# Reading a minibinder interface on a sigma 70 surface, one question at a time

The surface covered here is mostly helical. Greasy and aromatic side chains form its middle, acidic residues sit among them, and a few basic residues lie towards the edges. It belongs to the target, RNA polymerase sigma 70 from Ligilactobacillus salitolerans, and the sequence shown may be only one domain of the protein. The binder is a 79-residue minibinder that lays its second and third helices across this surface. Every structure and every outcome below is computed; none has been measured in a laboratory.

Target sequence: MGLLPELDQKKTAEAVRCFFKKEYPIALRIAGKNYNSLRSPVMDGMPSATIQDKDRDKAIVKHADATLLIDNVKRAVQMVNEFDDTSGQILLKAYADRKSATQIAMDIGYSASRVSQLQQNALCQFADYFEFLTRIDLHVWCSREITG

Starting binder sequence: MEELLKKLDDLARKFLESDPDGDLFEFFREFAKEFKELKKEMKKQGMDDEEEDKFFQRLRRLVRMLFRRFMEEEERRRQ

On the target, Met79, Phe83, Tyr129 and Phe132 supply much of the grease. Glu82, Asp84, Asp128 and Glu131 supply negative charge, and Arg114 and Arg135 supply positive charge. From binder helix 2, Phe25, Phe28, Phe31 and Phe35 reach the greasy part. Helix 3 adds Val63 and Phe67, along with charged residues that pair with the target's. Each variant is compared with the current lead, which at first is the starting design.

## 1. Positions 32, 36, 53 and 64

Q: Kindly let me know what you would expect p.Ala32Phe/p.Lys36Tyr/p.Asp53Tyr/p.Arg64Gln to do to the strength of binding, if anything.

A: Weaken it greatly, by prediction; the current lead stays. In the lead, binder Ala32 touches target Glu82 and Phe83, Lys36 pairs with Asp85, Asp53 pairs with Arg114, and Arg64 pairs with Asp128 and Glu131. The model cannot place this variant reliably, so its new contacts are unknown. Removing the charges at 36 and 53 may contribute, but four substitutions made together cannot be separated.

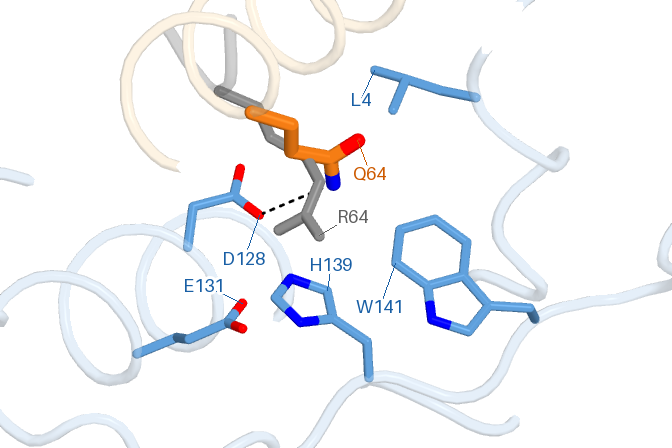
Close-up of p.Arg64Gln near target Asp128, Glu131, His139 and Trp141, with the old side chain gray, the new one orange and the target's residues blue. Each close-up shows one of several predicted models, with close polar atoms joined by dashes; a bond that most other predictions lack is treated as absent in the text.

## 2. Positions 32, 53, 71 and 74

Q: Is p.Ala32Asn/p.Asp53Met/p.Met71Tyr/p.Glu74Thr something I'd regret ordering, binding-wise?

A: Probably; predicted binding gets much worse, and the lead is unchanged. Binder Asp53 and Glu74 normally form salt bridges with target Arg114 and Arg135, while Met71 rests against Arg135 and Ala32 against Glu82 and Phe83. Again the model offers no dependable placement. Losing two negative charges that face arginines is a plausible cost, though the blame cannot be assigned to any one substitution.

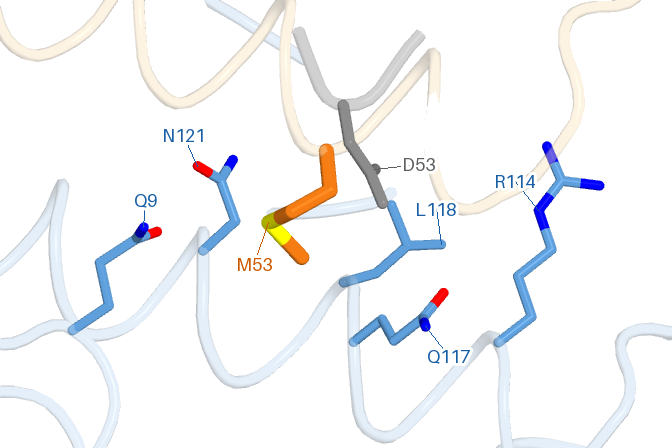
Close-up of p.Asp53Met near target Gln9, Arg114, Gln117 and Asn121.

## 3. Position 32 alone

Q: Which direction does the affinity for the target move with p.Ala32Arg, on helix 2?

A: Downward, in the prediction, so the lead stays. The new arginine does gain a salt bridge with target Glu82 and still touches Phe83. Nearby, however, binder Lys36 loses its hydrogen bond to the backbone of Glu82 and its salt bridge with Asp85, and Arg64 loses a hydrogen bond to His139. A likely reading is that a long side chain in alanine's place disturbs its neighbours.

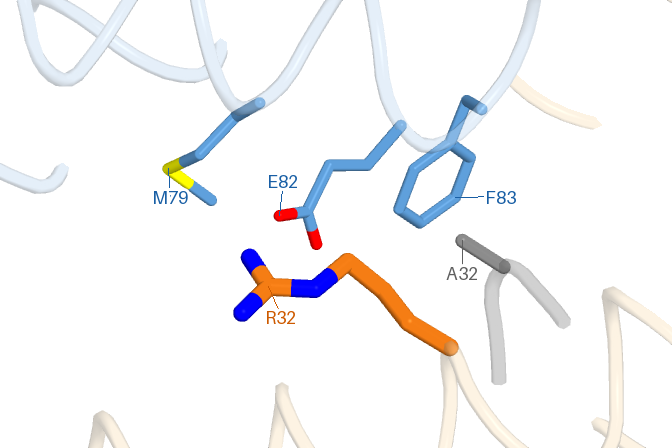
Close-up of p.Ala32Arg near target Met79, Glu82 and Phe83.

## 4. Position 63, a larger side chain

Q: Would you keep the p.Val63Ile variant, on helix 3, or drop it?

A: Either way; predicted binding doesn't shift, and the lead is retained. Binder Val63 lies against target Phe83 and Tyr129, and isoleucine touches the same two residues. The substitution swaps one greasy side chain for a slightly bigger one, which probably explains why so little happens.

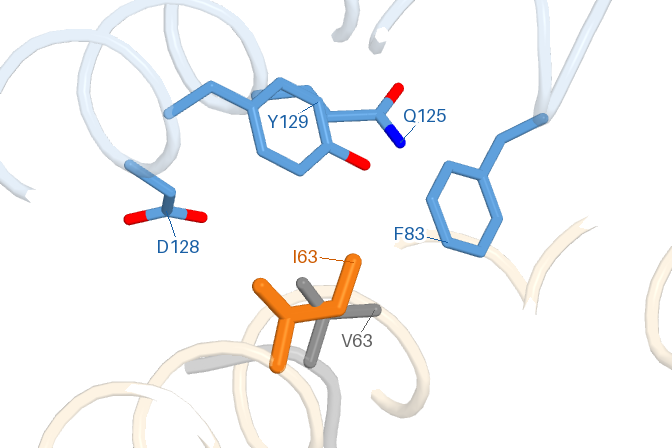
Close-up of p.Val63Ile near target Phe83, Gln125, Asp128 and Tyr129.

## 5. Position 28, a charged side chain

Q: Kindly let me know what you would expect p.Phe28Arg, on helix 2, to do to the strength of binding, if anything.

A: Probably nothing, according to the model; the lead stays. Binder Phe28 leans on target Met79. Arginine keeps that contact, adds one with Phe83 and forms a salt bridge with Glu82. The new charge pairing may make up for the lost aromatic ring.

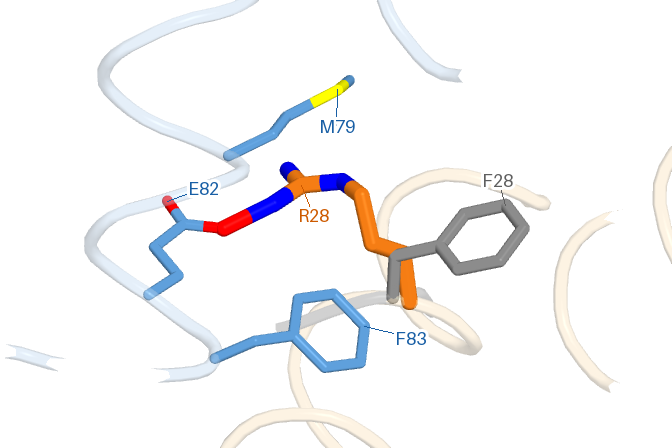
Close-up of p.Phe28Arg near target Met79, Glu82 and Phe83.

## 6. Position 63, a polar side chain

Q: Is p.Val63Thr something I'd regret ordering, binding-wise?

A: Not really; predicted binding is about the same, and the lead does not change. Threonine is close to valine in size but more polar, and its contacts with target Phe83 and Tyr129 become faint. Binder Arg64 also loses its hydrogen bond to target His139. These contacts alone would suggest some cost, so they do not explain the neutral result.

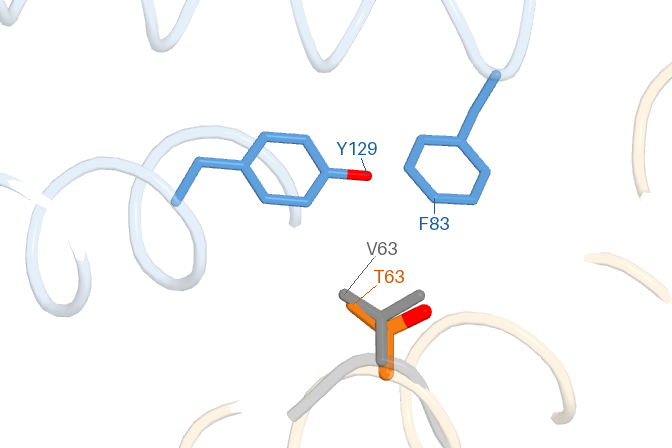
Close-up of p.Val63Thr near target Phe83 and Tyr129.

## 7. Position 53 alone

Q: Which direction does the affinity for the target move with p.Asp53Tyr, on helix 3?

A: Downward, by prediction; the lead stays. Binder Asp53 makes a salt bridge with target Arg114 and a hydrogen bond to Asn121. Tyrosine gives up both and instead packs against and hydrogen-bonds to Gln9. The likely problem is that Arg114 loses a negatively charged partner and a neutral ring cannot replace it.

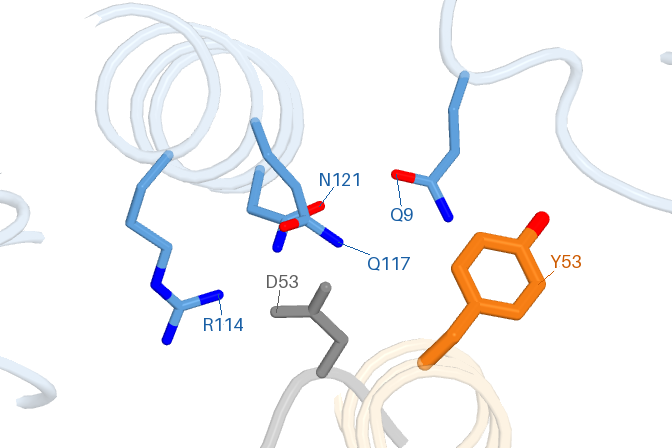
Close-up of p.Asp53Tyr near target Gln9, Arg114, Gln117 and Asn121.

## 8. Position 52

Q: Would you keep the p.Glu52Ser variant, on helix 3, or drop it?

A: Either way; binding is predicted to hold steady, and the lead remains. Binder Glu52 has a salt bridge with target Arg114, while serine has no lasting contact with the target. Elsewhere, small gains such as Phe28 touching target Tyr129 sit beside small losses. Binder Asp49 and Asp53 also pair with Arg114, which may be why one missing charge is tolerated.

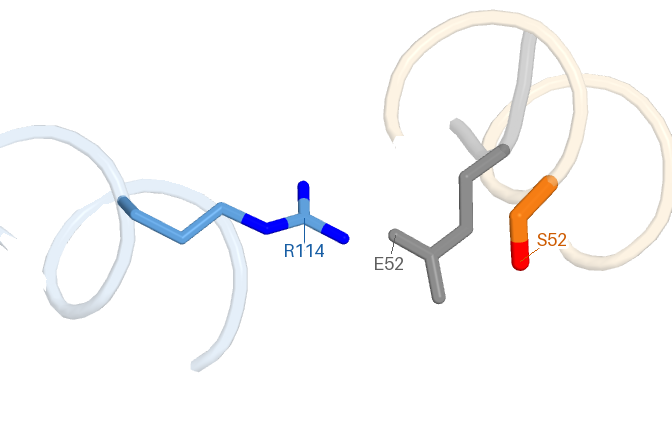
Close-up of p.Glu52Ser near target Arg114.

## 9. Positions 28, 29, 49 and 61

Q: Kindly let me know what you would expect p.Phe28Trp/p.Arg29Lys/p.Asp49Thr/p.Arg61Tyr to do to the strength of binding, if anything.

A: Probably nothing overall, the model says, so the lead stays. Tryptophan 28 reaches target Met79, Glu82, Phe83 and Tyr129, with a hydrogen bond to Tyr129. Against that, binder positions 29 and 61 lose their salt bridges with Glu82 and Glu6, and threonine 49 has only a slight contact with Arg114. The binder also shifts on the surface. Gains and losses may cancel, but the set cannot show what each substitution does.

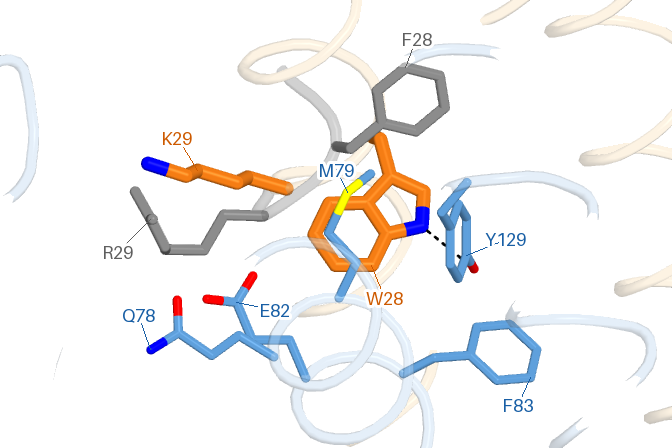
Close-up of p.Phe28Trp/p.Arg29Lys near target Gln78, Met79, Glu82, Phe83 and Tyr129.

## 10. Position 67

Q: Is p.Phe67Leu, on helix 3, something I'd regret ordering, binding-wise?

A: No; it improves predicted binding by a large margin and becomes the current lead. Binder Phe67 sits against target Asp128 and Phe132. Leucine keeps both contacts and adds Tyr129. Binder Lys39 also gains a hydrogen bond to the backbone of target Phe83, although Arg64 loses one to His139. A smaller greasy side chain probably fits better among these target residues.

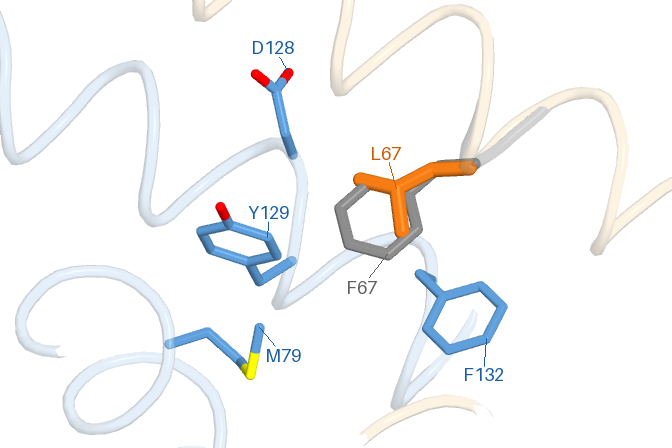
Close-up of p.Phe67Leu near target Met79, Asp128, Tyr129 and Phe132.

## 11. Positions 13, 49, 57 and 61

Q: Which direction does the affinity for the target move with p.Arg13Glu/p.Asp49His/p.Gln57Glu/p.Arg61Gln?

A: Upward, by prediction, and all four substitutions carry forward with leucine 67 in the new lead. Binder position 49 trades a salt bridge with target Arg114 for a hydrogen bond and still packs there. Glutamate 57 loses hydrogen bonds to Gln9 and Asn121, keeping a weak touch on Gln9. Positions 13 and 61 have no steady target contact before or after. The contacts do not explain the gain, and no single substitution can claim it.

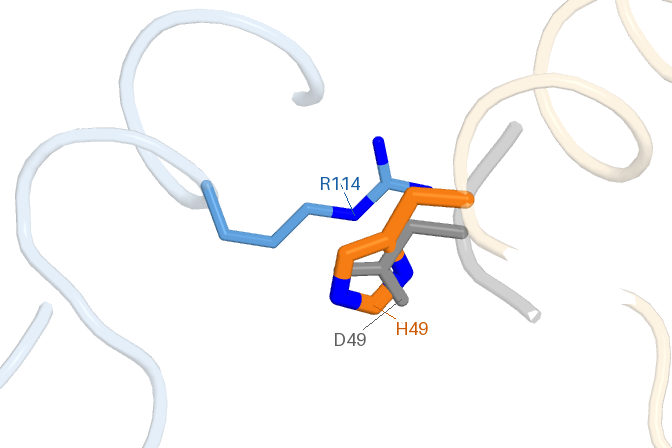
Close-up of p.Asp49His near target Arg114.

## 12. Positions 32, 39, 56 and 71

Q: Would you keep the p.Ala32Gln/p.Lys39Arg/p.Phe56Arg/p.Met71Val variant or drop it?

A: Drop it; predicted binding suffers badly, and the lead stays. Binder position 32 loses target Glu82, position 39 loses its salt bridge with Asp84, and position 71 loses Arg135. Arginine 56 pairs with Asp84 but comes close to target Arg114. Repulsion between those like charges may hurt, though it is only one of four changes.

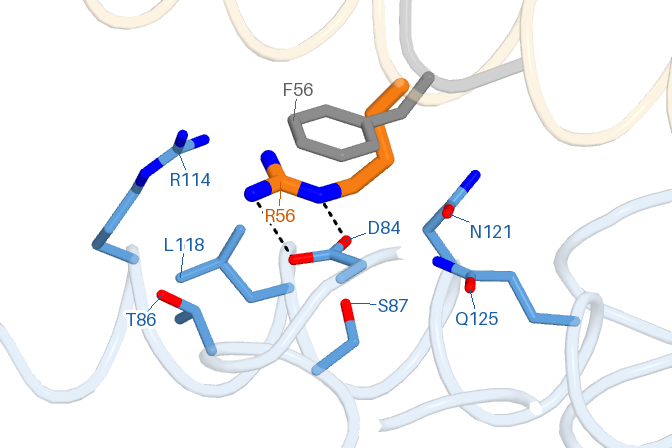
Close-up of p.Phe56Arg near target Asp84, Arg114, Asn121 and Gln125, among others.

## 13. Position 64 alone

Q: Kindly let me know what you would expect p.Arg64Tyr, on helix 3, to do to the strength of binding, if anything.

A: Probably strengthen it; the predicted gain is plain, and tyrosine 64 joins the current lead. Binder Arg64 has salt bridges with target Asp128 and Glu131 and packs against Asp128 and Trp141. Tyrosine gives up the salt bridges but packs against Asp128, Glu131, His139 and Trp141, with a hydrogen bond to Glu131. An aromatic ring that can also hydrogen-bond seems to suit this mixed patch.

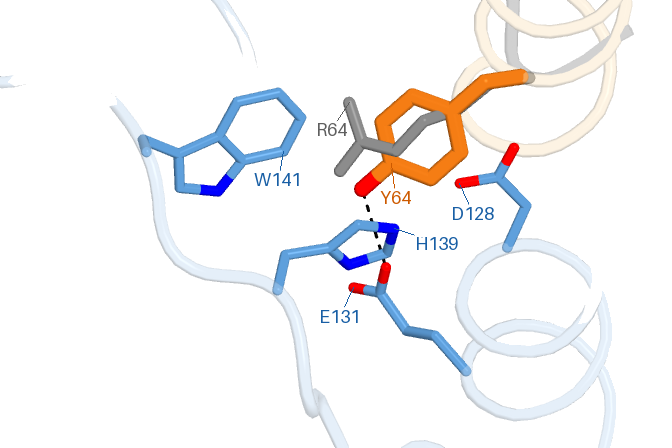
Close-up of p.Arg64Tyr near target Asp128, Glu131, His139 and Trp141.

## 14. Position 28, a larger ring

Q: Is p.Phe28Trp, on its own in the current lead, something I'd regret ordering, binding-wise?

A: Probably; predicted binding gets much worse, and the lead is kept. Tryptophan touches more of the target than phenylalanine does, adding Glu82, Phe83 and Tyr129 to Met79. Yet binder Ala32 loses Glu82, Leu59 loses Phe83, and Lys39 loses its hydrogen bond to the backbone of Phe83. The bulkier ring may push these neighbours out of place. In the earlier set of four, on a different lead, the same substitution came with no net change.

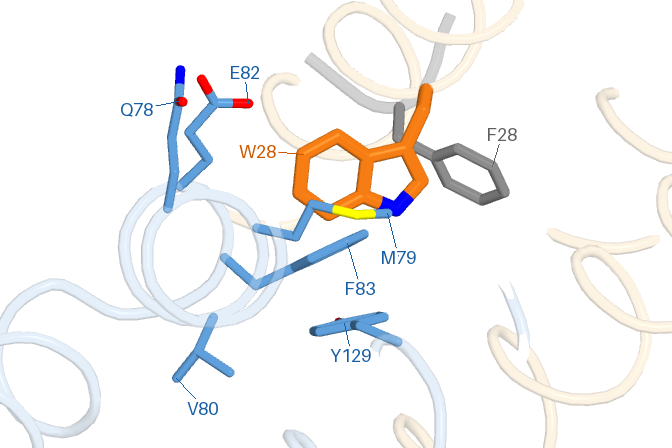
Close-up of p.Phe28Trp near target Met79, Glu82, Phe83 and Tyr129, among others.

## 15. Position 36 alone

Q: Which direction does the affinity for the target move with p.Lys36Arg, on helix 2?

A: Nowhere; the prediction stays put, and so does the lead. Binder Lys36 hydrogen-bonds to the backbone of target Glu82. Arginine does the same and adds a salt bridge with Glu82. Both side chains are long and positively charged, which probably makes them interchangeable here.

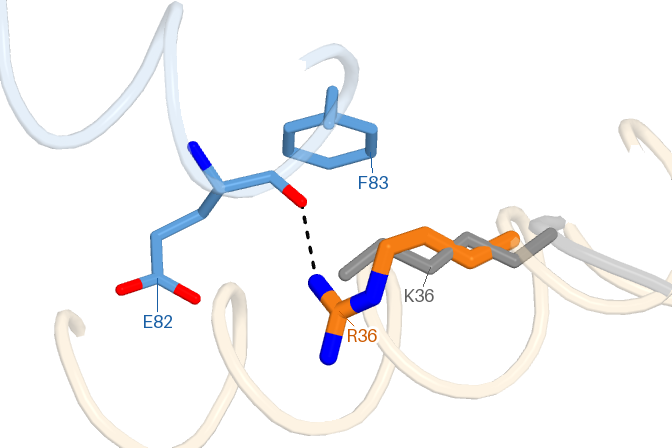
Close-up of p.Lys36Arg near target Glu82 and Phe83.

## 16. Position 56 alone

Q: Would you keep the p.Phe56Lys variant, on helix 3, or drop it?

A: Drop it; binding is predicted to suffer, and the lead stays. Binder Phe56 packs against target Asp84. Lysine forms a salt bridge there but also sits near Arg114, and that like charge is a plausible cost. Two hydrogen bonds disappear as well: Lys39 to the backbone of target Phe83, and His49 to Arg114.

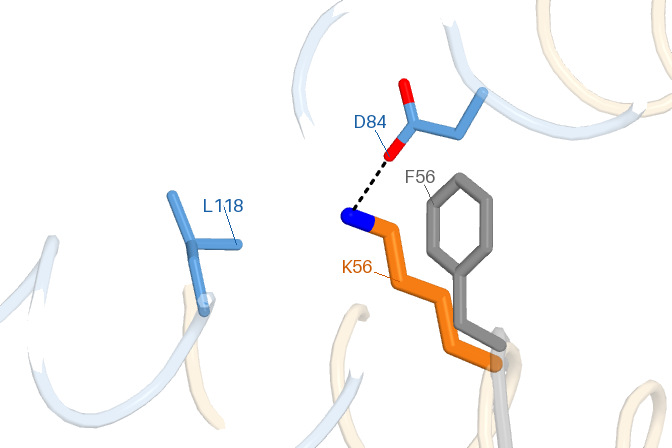
Close-up of p.Phe56Lys near target Asp84 and Leu118.

## 17. Position 27

Q: Kindly let me know what you would expect p.Phe27Tyr, on helix 2, to do to the strength of binding, if anything.

A: Probably nothing; the model predicts about the same binding, and the lead stays. Neither phenylalanine nor tyrosine has a steady contact with the target at this position. That is likely why the added polar group makes no difference.

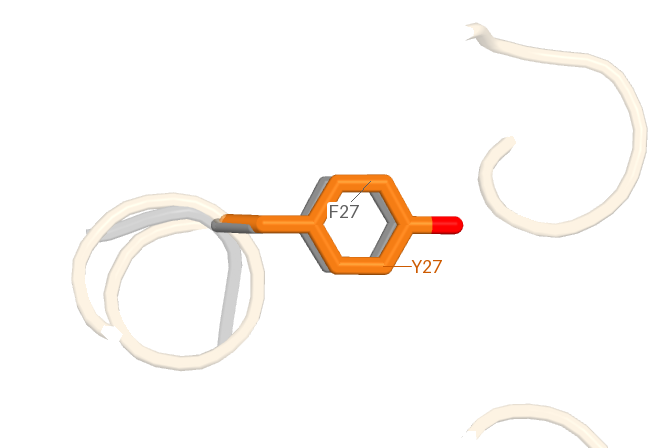
Close-up of p.Phe27Tyr, with no target residue close enough to be drawn.

## 18. Position 60

Q: Is p.Arg60Lys, on helix 3, something I'd regret ordering, binding-wise?

A: Probably; predicted binding falls sharply, and the lead is unchanged. Binder Arg60 packs against target Leu7, Cys124, Gln125 and Asp128 and forms a salt bridge with Asp128. Lysine keeps only Gln125. Contacts made by binder His49, Asp53 and Tyr64 thin out too. Since the charge is the same, arginine's larger end group is probably what matters.

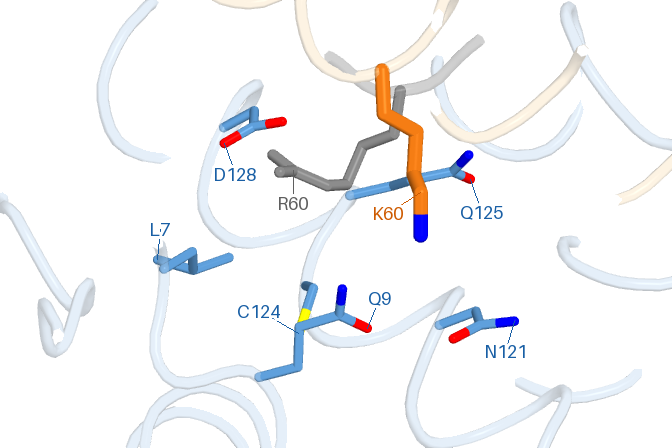
Close-up of p.Arg60Lys near target Leu7, Cys124, Gln125 and Asp128, among others.

## The best design

The best design is the lead set at position 64. It carries p.Arg13Glu/p.Asp49His/p.Gln57Glu/p.Arg61Gln/p.Arg64Tyr/p.Phe67Leu, and its predicted binding is far better than the starting design's.

Best binder sequence: MEELLKKLDDLAEKFLESDPDGDLFEFFREFAKEFKELKKEMKKQGMDHEEEDKFFERLRQLVYMLLRRFMEEEERRRQ

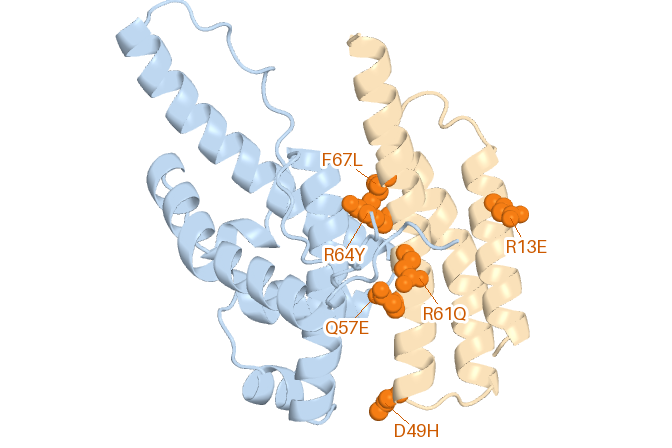
The whole complex, with the target pale blue, the binder pale orange and the side chains that differ from the start shown as orange spheres.

## What this target wants from a binder

The predictions favor a greasy core with well-placed polar contacts around it. At binder position 67, leucine suits target Asp128, Tyr129 and Phe132 better than phenylalanine does. Position 63 is forgiving: valine, isoleucine and threonine all come out alike. Phe25, Phe31, Phe35 and Leu59 also cover the greasy surface, but no substitution tests them.

Around that core, position 60 calls for arginine, as lysine is not an adequate stand-in. Position 64 favors tyrosine over arginine beside target His139 and Trp141. Position 53 favors aspartate, facing Arg114 and Asn121. Position 36 accepts lysine or arginine near Glu82, and position 52 can lose its charge without a predicted penalty. Histidine at 49 arrives with three other substitutions, so its own value is unknown.

The predictions advise against a long arginine at position 32, where alanine fits, and against lysine at position 56, close to target Arg114. At position 28, phenylalanine and arginine look equivalent, while tryptophan is risky despite touching more of the target. More contacts do not guarantee a better prediction, and whether any of these designs really binds remains unknown.